Side-chain changes in a minibinder against an anti-sigma factor antagonist

The target is an anti-sigma factor antagonist from Thermomonosporaceae.

Target sequence: MNTTYTAEGHIDAHPQVVLSVAHGPGGAIATLQGDLDVATAPALREGLLALLRPGLRLLVLDLSRLWFCDAAGVSVLLGTRRRATLLHIPLRLAAPRSRVAKILEVTGADCGFMIYSTLPEALALPLPPTLGPDRHRALCAG

Starting binder sequence: PSEEEREKRRRERMMIDFRMLYRLVDEGQINEEARIIMEYQGMNKEQFKEAAKRVMEWVEEEMEQ

Predicted starting complex, target first:
């Protein structure tokens, strides 16, 4: 693999992060693919925030193809959660790989996310009502 | 590059990222990523540095086998 130079000076040969969006029953599924780092975070942040519009009933982030997430990535996920909370949109994380799951754990961020081992599990749960009770879950659902 | 090589490079990138953040916060410089994590997680500077250190320790353990 040759070294690929990105616009932000990365010498890493990893692909750009890709955000793919599909409508599923009751909401949207956003699949994150690639590496989420300082080079890719601004575009992903914009893409995720654009999905969070009033009236969206659920957003599921499929993390099964997210190979890397550093502090910039954690900040994007936290910002997405903050916006979802402000708009009363339930946010679910599905299938984080071990490294991504670990960084969420060590930073304490996992406490505020509904995290599911698989995408089908994240989609099978009933949609919460438009509500205030999710504030309790968002604080620490462990 | 093999999957093992890609994973090794990702571990090295993680180490570099959190080492940099640890040093910046220790020096009184808080960039946007650290600020967001600290704010939303309710961490003060010492708690953030401790979390960064735990990430680096975990990465080191993975690198050493």
């Amino acid at each position: 693999m040759n070294t690929t130079y990105t616009a932000e000076g990365h010498i890493d040969a990893h692909p750009q992060v890709v955000l793919s969006v599909a409508h599923g029953p009751g909401g949207a599924i956003a699949t994150l693919q690639g590496d989420l780092d300082v080079a890719t975070a601004p575009a992903l942040r914009e893409g995720l925030l654009a999905l969070l519009r009033p009236g969206l009933r659920l957003l599921v982030l499929d993390l099964s193809r997210l190979w890397f997430c550093d502090a910039a990535g954690v900040s994007v996920l936290l910002g997405t959660r903050r916006r979802a909370t402000l708009l009363h949109i339930p946010l679910r994380l599905a299938a984080p790989r071990s490294r991504v799951a670990k960084i969420l754990e060590v930073t304490g961020a996992d406490c505020g996310f509904m995290i599911y081992s698989t995408l089908p599990e994240a989609l099978a749960l009933p949609l919460p009502p438009t509500l205030g009770p999710d504030r309790h879950r968002a604080l620490c659902a462990g | 590059p093999s999957e093992e090589e890609r994973e090794k490079r990702r571990r090295e990138r993680m180490m570099i990222d959190f080492r940099m953040l640890y040093r910046l916060v220790d020096e009184g410089q808080i960039n946007e990523e650290a600020r967001i994590i600290m704010e939303y997680q309710g961490m003060n500077k010492e708690q953030f540095k401790e979390a960064a250190k735990r990430v680096m320790e975990w990465v080191e353990e993975e690198m050493e086998q």

All structures and effects on binding are computed from a model's assessment of the interface, not measured.

(1) The binder receives E7->L, R13->L and Y40->W. On the target, E7 pairs with R99, R13 pairs with D12, D35 and D37 and touches F68, and Y40 rests against L78 and R82. With these changes, the binder is predicted to bind far more loosely than the starting design. No reliable complex emerges, perhaps because the leucines cannot form the salt bridges, although the bulky tryptophan may contribute.

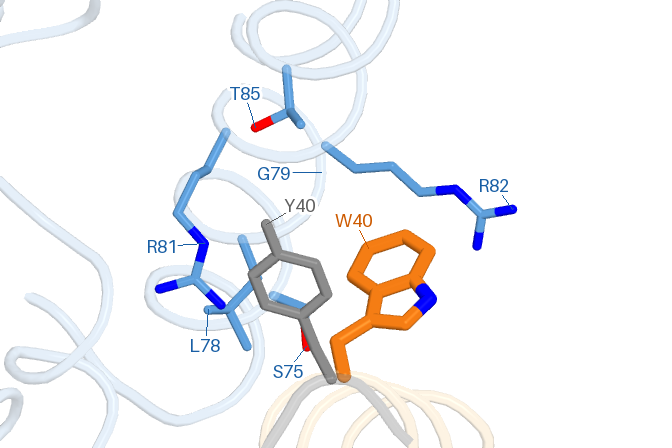
Binder Y40->W near target L78, R81 and R82, with the old side chain gray, the new one orange and target residues blue. Here and below, any dashes link polar atoms that lie close in one sampled model; the description keeps to bonds found in a majority of the models.

(2) The variant combines L21->G and Y40->F. Binder L21 only grazes target A71, while binder Y40 contacts target L78 and R82. Its modelled binding falls far below that of the starting design, and its placement is uncertain. Glycine may destabilize the binder's first helix, but this cannot be separated from loss of the tyrosine hydroxyl.

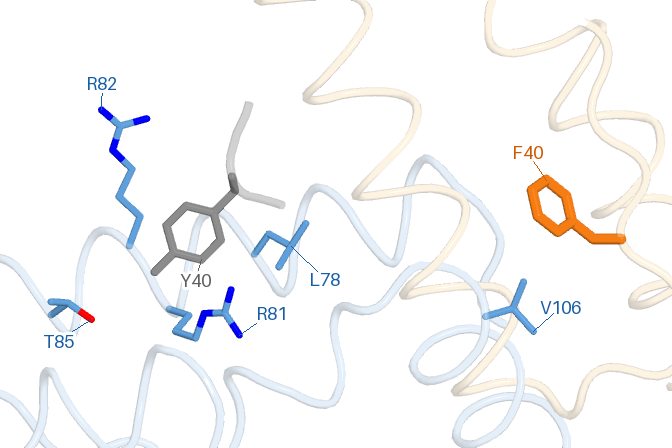
Binder Y40->F, superimposed on the earlier design's pose, near target L78, R81 and R82.

(3) R10->K replaces a binder arginine that forms a salt bridge with target D35 and lies against target W67 and F68. The predicted outcome is a loss of affinity. Lysine keeps the D35 and F68 contacts but loses W67, suggesting that a broad, flat group suits this aromatic patch better than a slender amine.

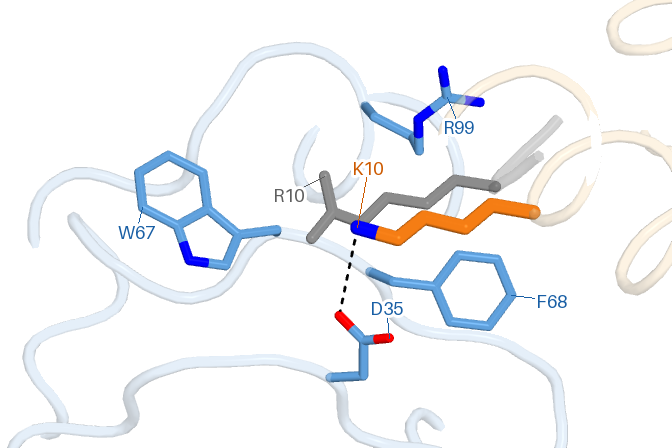
Binder R10->K near target D35, W67 and F68.

(4) R10->I, F18->K and I36->F are made together. On the target, R10 contacts D35, W67 and F68, F18 contacts D70, A71 and I103, and I36 contacts S75. Once they are introduced, the binder is expected to hold the target much more loosely. No dependable bound arrangement is found. Placing a charge in the partly nonpolar site of binder F18 is one plausible cause.

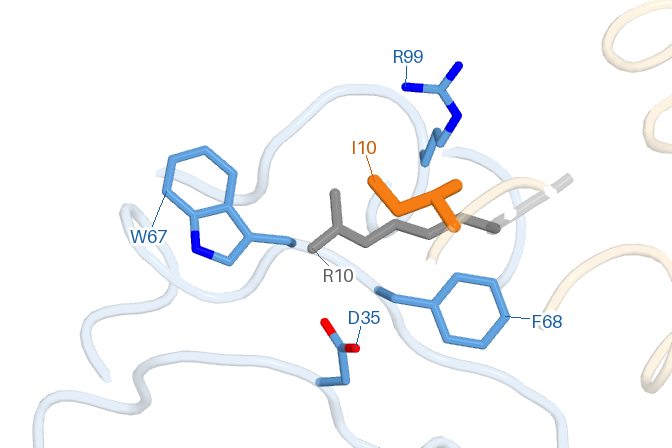
Binder R10->I near target D35, W67 and F68.

(5) F18->Q and Y40->F alter two binder rings, the first against target D70, A71 and I103, the second against target L78 and R82. In the prediction, this variant greatly underperforms the starting design and has no well-defined position. Glutamine may be too polar to replace phenylalanine, but Y40->F, shared with variant 2, could also be responsible.

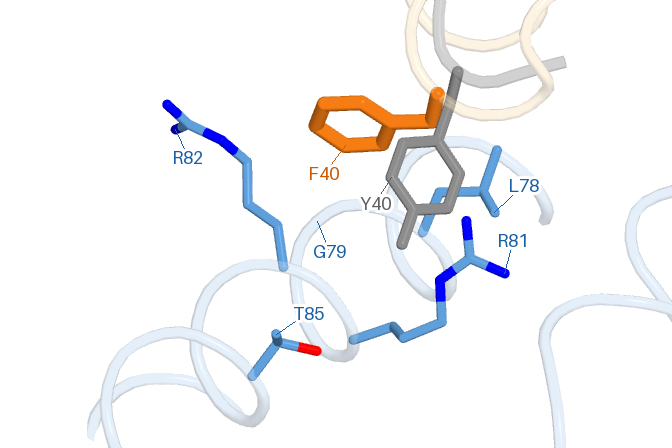
Binder Y40->F near target L78, G79 and R82.

(6) F18->Y alone adds a hydroxyl to the binder ring that meets target D70, A71 and I103. The computed result is a large loss of affinity. Tyrosine retains only the A71 contact, and binder M14 now touches target I103. The site probably accommodates a polar tip poorly.

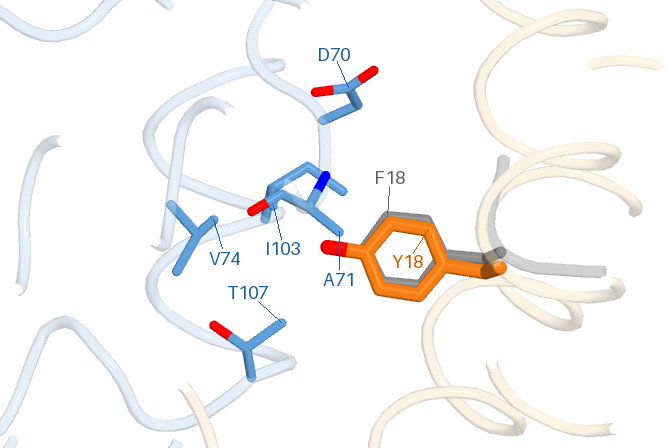
Binder F18->Y near target D70, A71 and I103.

(7) The changes are R11->L, M14->F and F18->Y. On the target, R11 sits near the similarly charged R99, M14 touches F68, D70 and R99, and F18 touches D70, A71 and I103. With all three in place, predicted binding is looser than in the starting design. Binder L11 meets target R99, binder F14 meets target F68 and I103, and binder Y18 meets target A71 and T107. The loss is milder than with F18->Y alone, so the other changes may partly compensate.

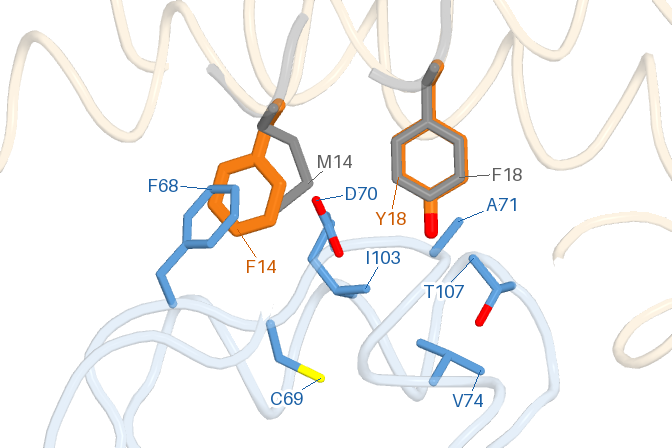
Binder M14->F and F18->Y near target F68, A71, I103 and T107.

(8) D17->Q replaces a binder aspartate that hydrogen-bonds to the backbone of target A71 and lies against the likewise negative target D70. This variant's predicted binding far outperforms the starting design, making it the best design so far. Glutamine keeps the backbone bond, rests against both residues and adds a hydrogen bond to D70. The gain probably comes from exchanging charge repulsion for a favorable polar contact.

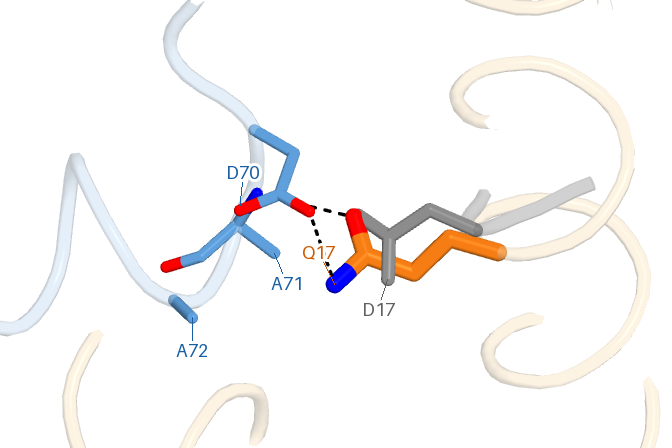
Binder D17->Q near target D70, A71 and A72.

(9) Y40->V, A51->M and W58->Y are added to that design. On the target, Y40 contacts L78 and R82, A51 scarcely reaches V106, and W58 contacts R99 and K102. The prediction is a gain of affinity, and all three are carried forward. V40 keeps both partners, M51 reaches target T107, and Y58 retains target K102. Binder I37 also gains target S75 and L78, and binder E39 pairs with target R82. A smaller residue 40 may let the second helix settle closer, though no change is tested alone.

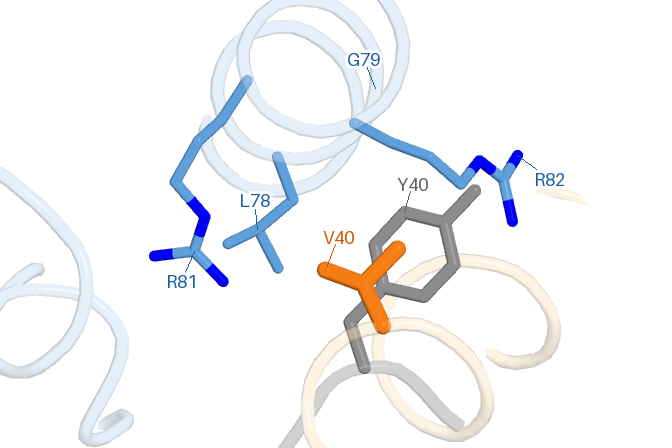
Binder Y40->V near target L78 and R82.

(10) The variant carries Q17->E and E33->A. Binder Q17 hydrogen-bonds to target D70 and the A71 backbone, and binder E33 touches target A71, A72 and S75. So modified, the binder is predicted to bind as before, and neither change is kept. E17 restores a negative charge beside target D70 but bonds to the backbones of target A71 and A72, which may offset the repulsion. Binder A33 makes only marginal contact.

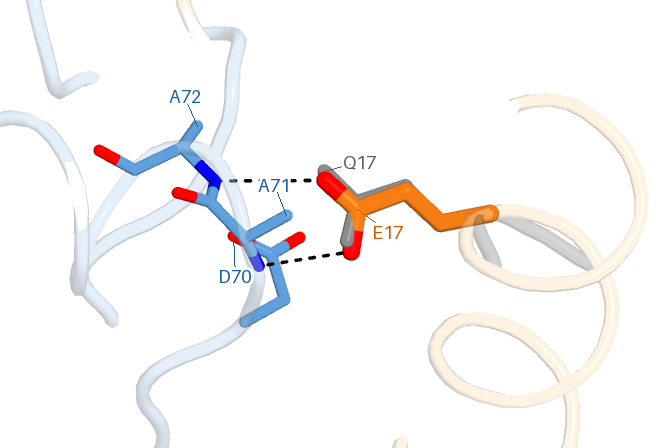
Binder Q17->E near target D70, A71 and A72.

(11) E7->D, E33->P and Q41->N are combined. On the target, E7 pairs with R99, E33 touches A71, A72 and S75, and Q41 lies against L78 and A109 while bonding to the T107 and A109 backbones. Modelled binding underperforms the best design so far. D7 keeps the salt bridge, P33 loses target S75, and N41 retains only the bond to target T107. The shorter amide may reach too little of the target, or proline may disturb the second helix.

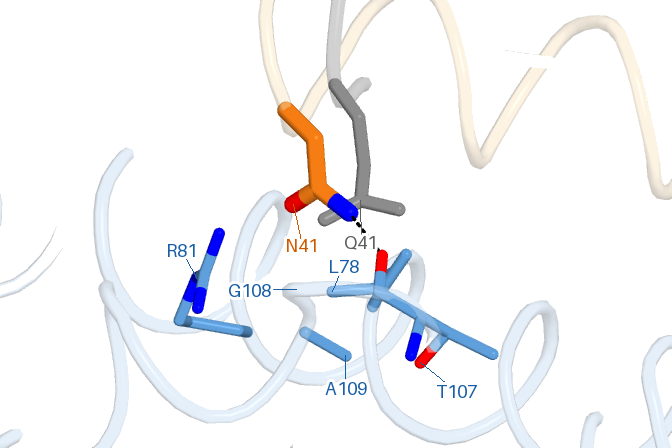
Binder Q41->N near target L78, T107 and A109.

(12) R11->Y replaces a binder arginine near target R99, and E39->W replaces the binder's salt-bridge partner for target R82. The expected outcome is essentially unchanged affinity, and the variant is set aside. Each new ring lies against the corresponding target arginine. Relief of repulsion may balance the loss of the salt bridge and of contacts with target W67, F68 and I103.

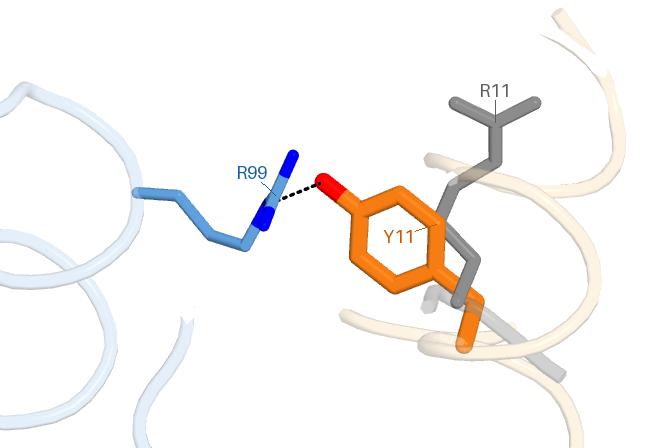
Binder R11->Y near target R99.

(13) R10->W exchanges the binder arginine that contacts target D35, W67 and F68. With tryptophan there, modelled binding is about as tight as before, so arginine stays. The ring rests on target F68 and R99 and forms no salt bridge. Together with variant 3, this suggests that a broad contact surface can matter as much as positive charge here.

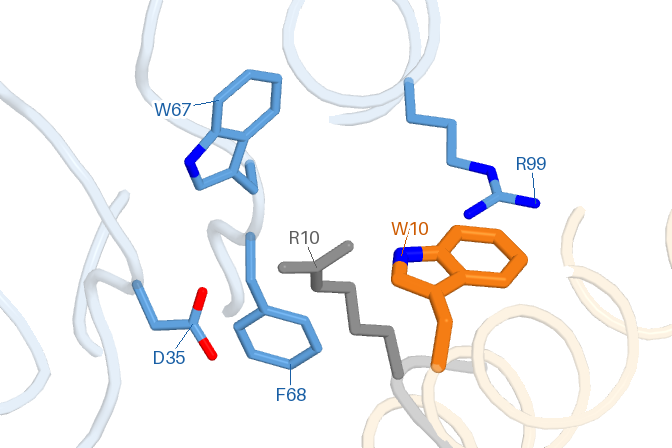
Binder R10->W near target D35, F68 and R99.

(14) The changes are E7->D and E33->I. Binder E7 pairs with target R99, and binder E33 touches target A71, A72 and S75. Predicted binding surpasses the best design so far, and both are carried forward. D7 preserves the salt bridge and I33 lies against the two target alanines, while binder R10 and R13 lose some contacts. A nonpolar residue may suit those alanines, but the contacts do not clearly explain the gain.

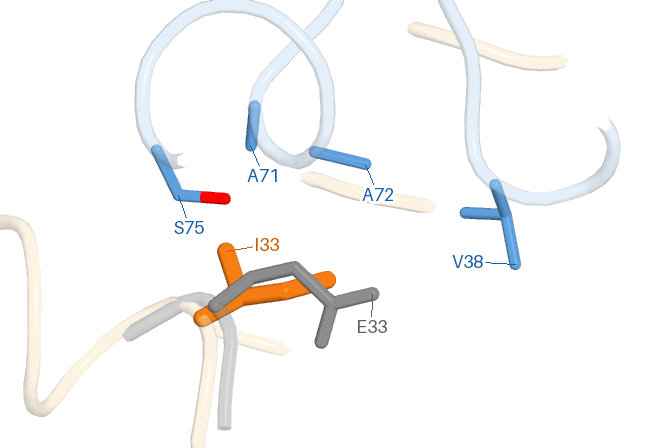
Binder E33->I near target V38, A71, A72 and S75.

(15) E4->K and L24->D alter two positions in the binder's first helix, neither in stable contact with the target. No appreciable change in affinity is predicted, and neither is retained. The new residues also make no lasting contact, which probably explains the tolerance of altered charge.

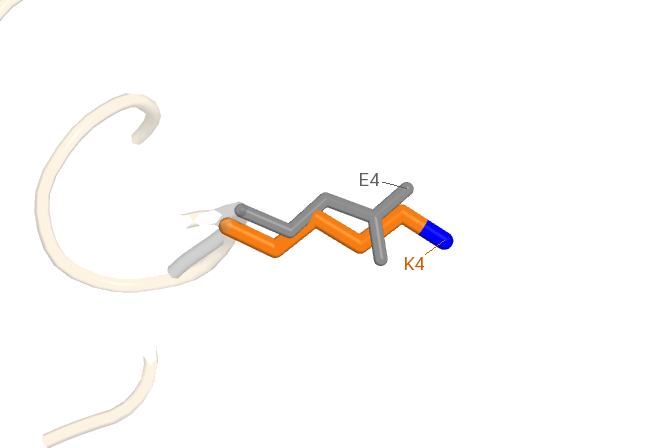
Binder E4->K, with no target residue close enough to be drawn.

(16) I36->T changes a residue of the binder's second helix that rests against target S75. After this change, the binder is expected to bind much as before, and isoleucine stays. Threonine keeps the contact, suggesting that either branched side chain fits beside the small, polar serine.

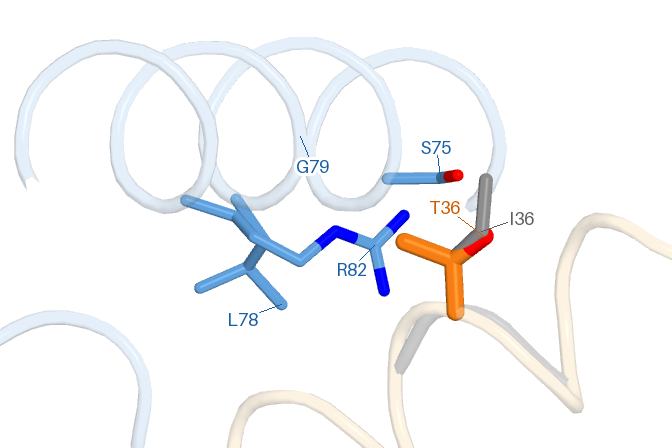
Binder I36->T near target S75, L78 and G79.

(17) R10->Y is paired with Q17->E. Binder R10 contacts target D35 and F68 near target R99, and binder Q17 bonds to target D70 and the A71 backbone. Computed binding falls short of the best design so far. Y10 keeps only target F68, and E17 sits against target D70 without the backbone bonds seen in variant 10. Uncompensated repulsion is a plausible cause, although the tyrosine may share responsibility.

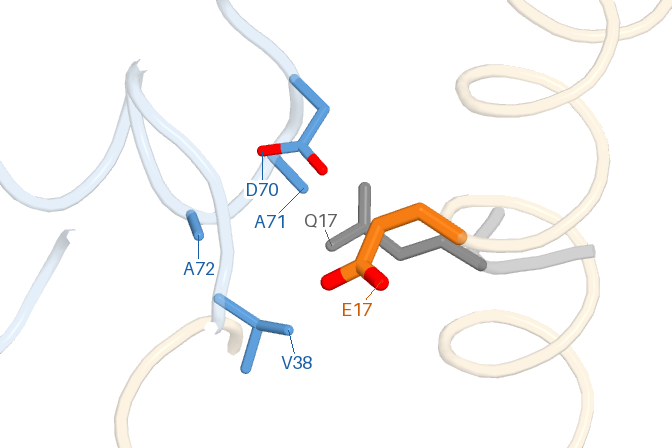
Binder Q17->E near target V38, D70, A71 and A72.

(18) The variant contains Q41->M and E62->Q. Binder Q41 touches target L78 and A109 and bonds to the target backbone at T107 and A109, while binder E62 pairs with target R99. The prediction is about the same affinity, and neither change is adopted. M41 lies against target L78, G108 and A109, Q62 has no stable partner, and binder R54 bonds to the target V106 backbone. These contacts may make up for the lost polar ones.

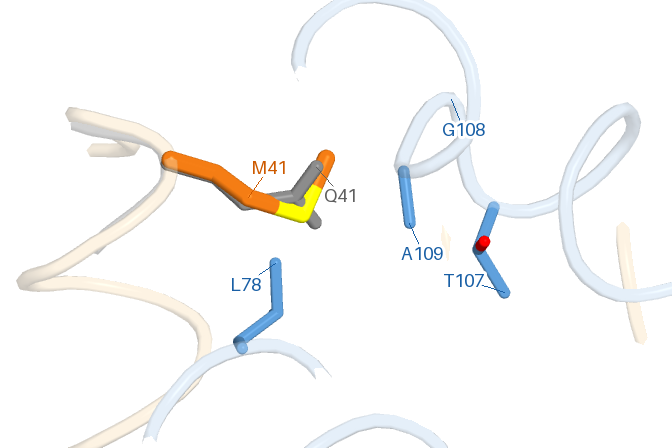
Binder Q41->M near target L78, G108 and A109.

(19) F18->M replaces a binder ring that now touches only target A71. With methionine in place, the binder is predicted to bind about as well as before, and phenylalanine is kept. M18 only brushes that alanine. Compared with the polar replacements tried earlier, this suggests that nonpolar character matters more than the ring, although the surrounding design has since changed.

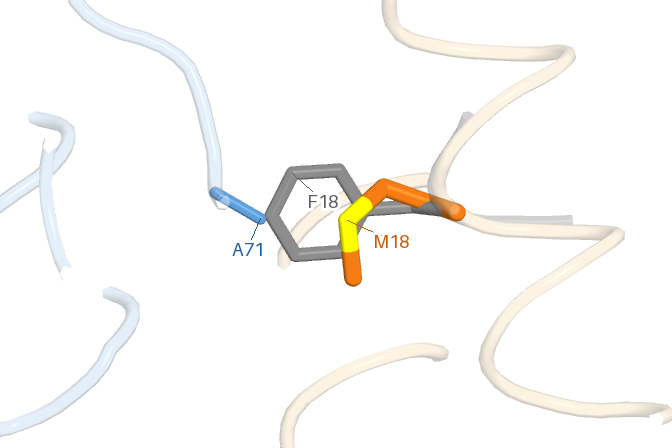
Binder F18->M near target A71.

The best design overall is variant 14, which carries E7->D, D17->Q, E33->I, Y40->V, A51->M and W58->Y. Its interface is modelled with confidence, and its predicted binding is far better than that of the starting design.

Final binder sequence: PSEEERDKRRRERMMIQFRMLYRLVDEGQINEIARIIMEVQGMNKEQFKEMAKRVMEYVEEEMEQ

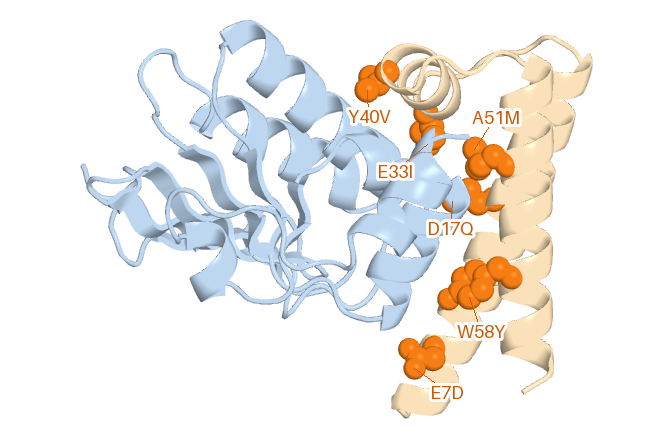
The final complex, with the target pale blue, the binder pale orange and side chains that differ from the start as orange spheres.

The predictions most clearly favor a neutral hydrogen-bonding side chain at binder position 17, where glutamine engages target D70 and the A71 backbone. Around it, they favor nonpolar residues: binder M14 against target F68 and I103, phenylalanine or methionine at 18 beside target A71, and binder I33 and I37 along the target helix from A71 to L78. Binder V40, M51 and Y58 are favored as a group and, with binder V55, cover target L78, R82 and the helix from K102 to T107. Binder position 41 accepts the longer glutamine or methionine near target A109, and position 10 accepts the broad arginine or tryptophan against target F68.

Acidic binder residues at 7, 39 and 62 pair with target R99 and R82, though the last two appear replaceable. The predictions disfavor aspartate at binder position 17, tyrosine at 18 and lysine at 10. Other polar residues at 18, glycine at 21, phenylalanine or tryptophan at 40, asparagine at 41, proline at 33 and leucines at 7 and 13 also warrant caution, but that evidence comes only from combined changes.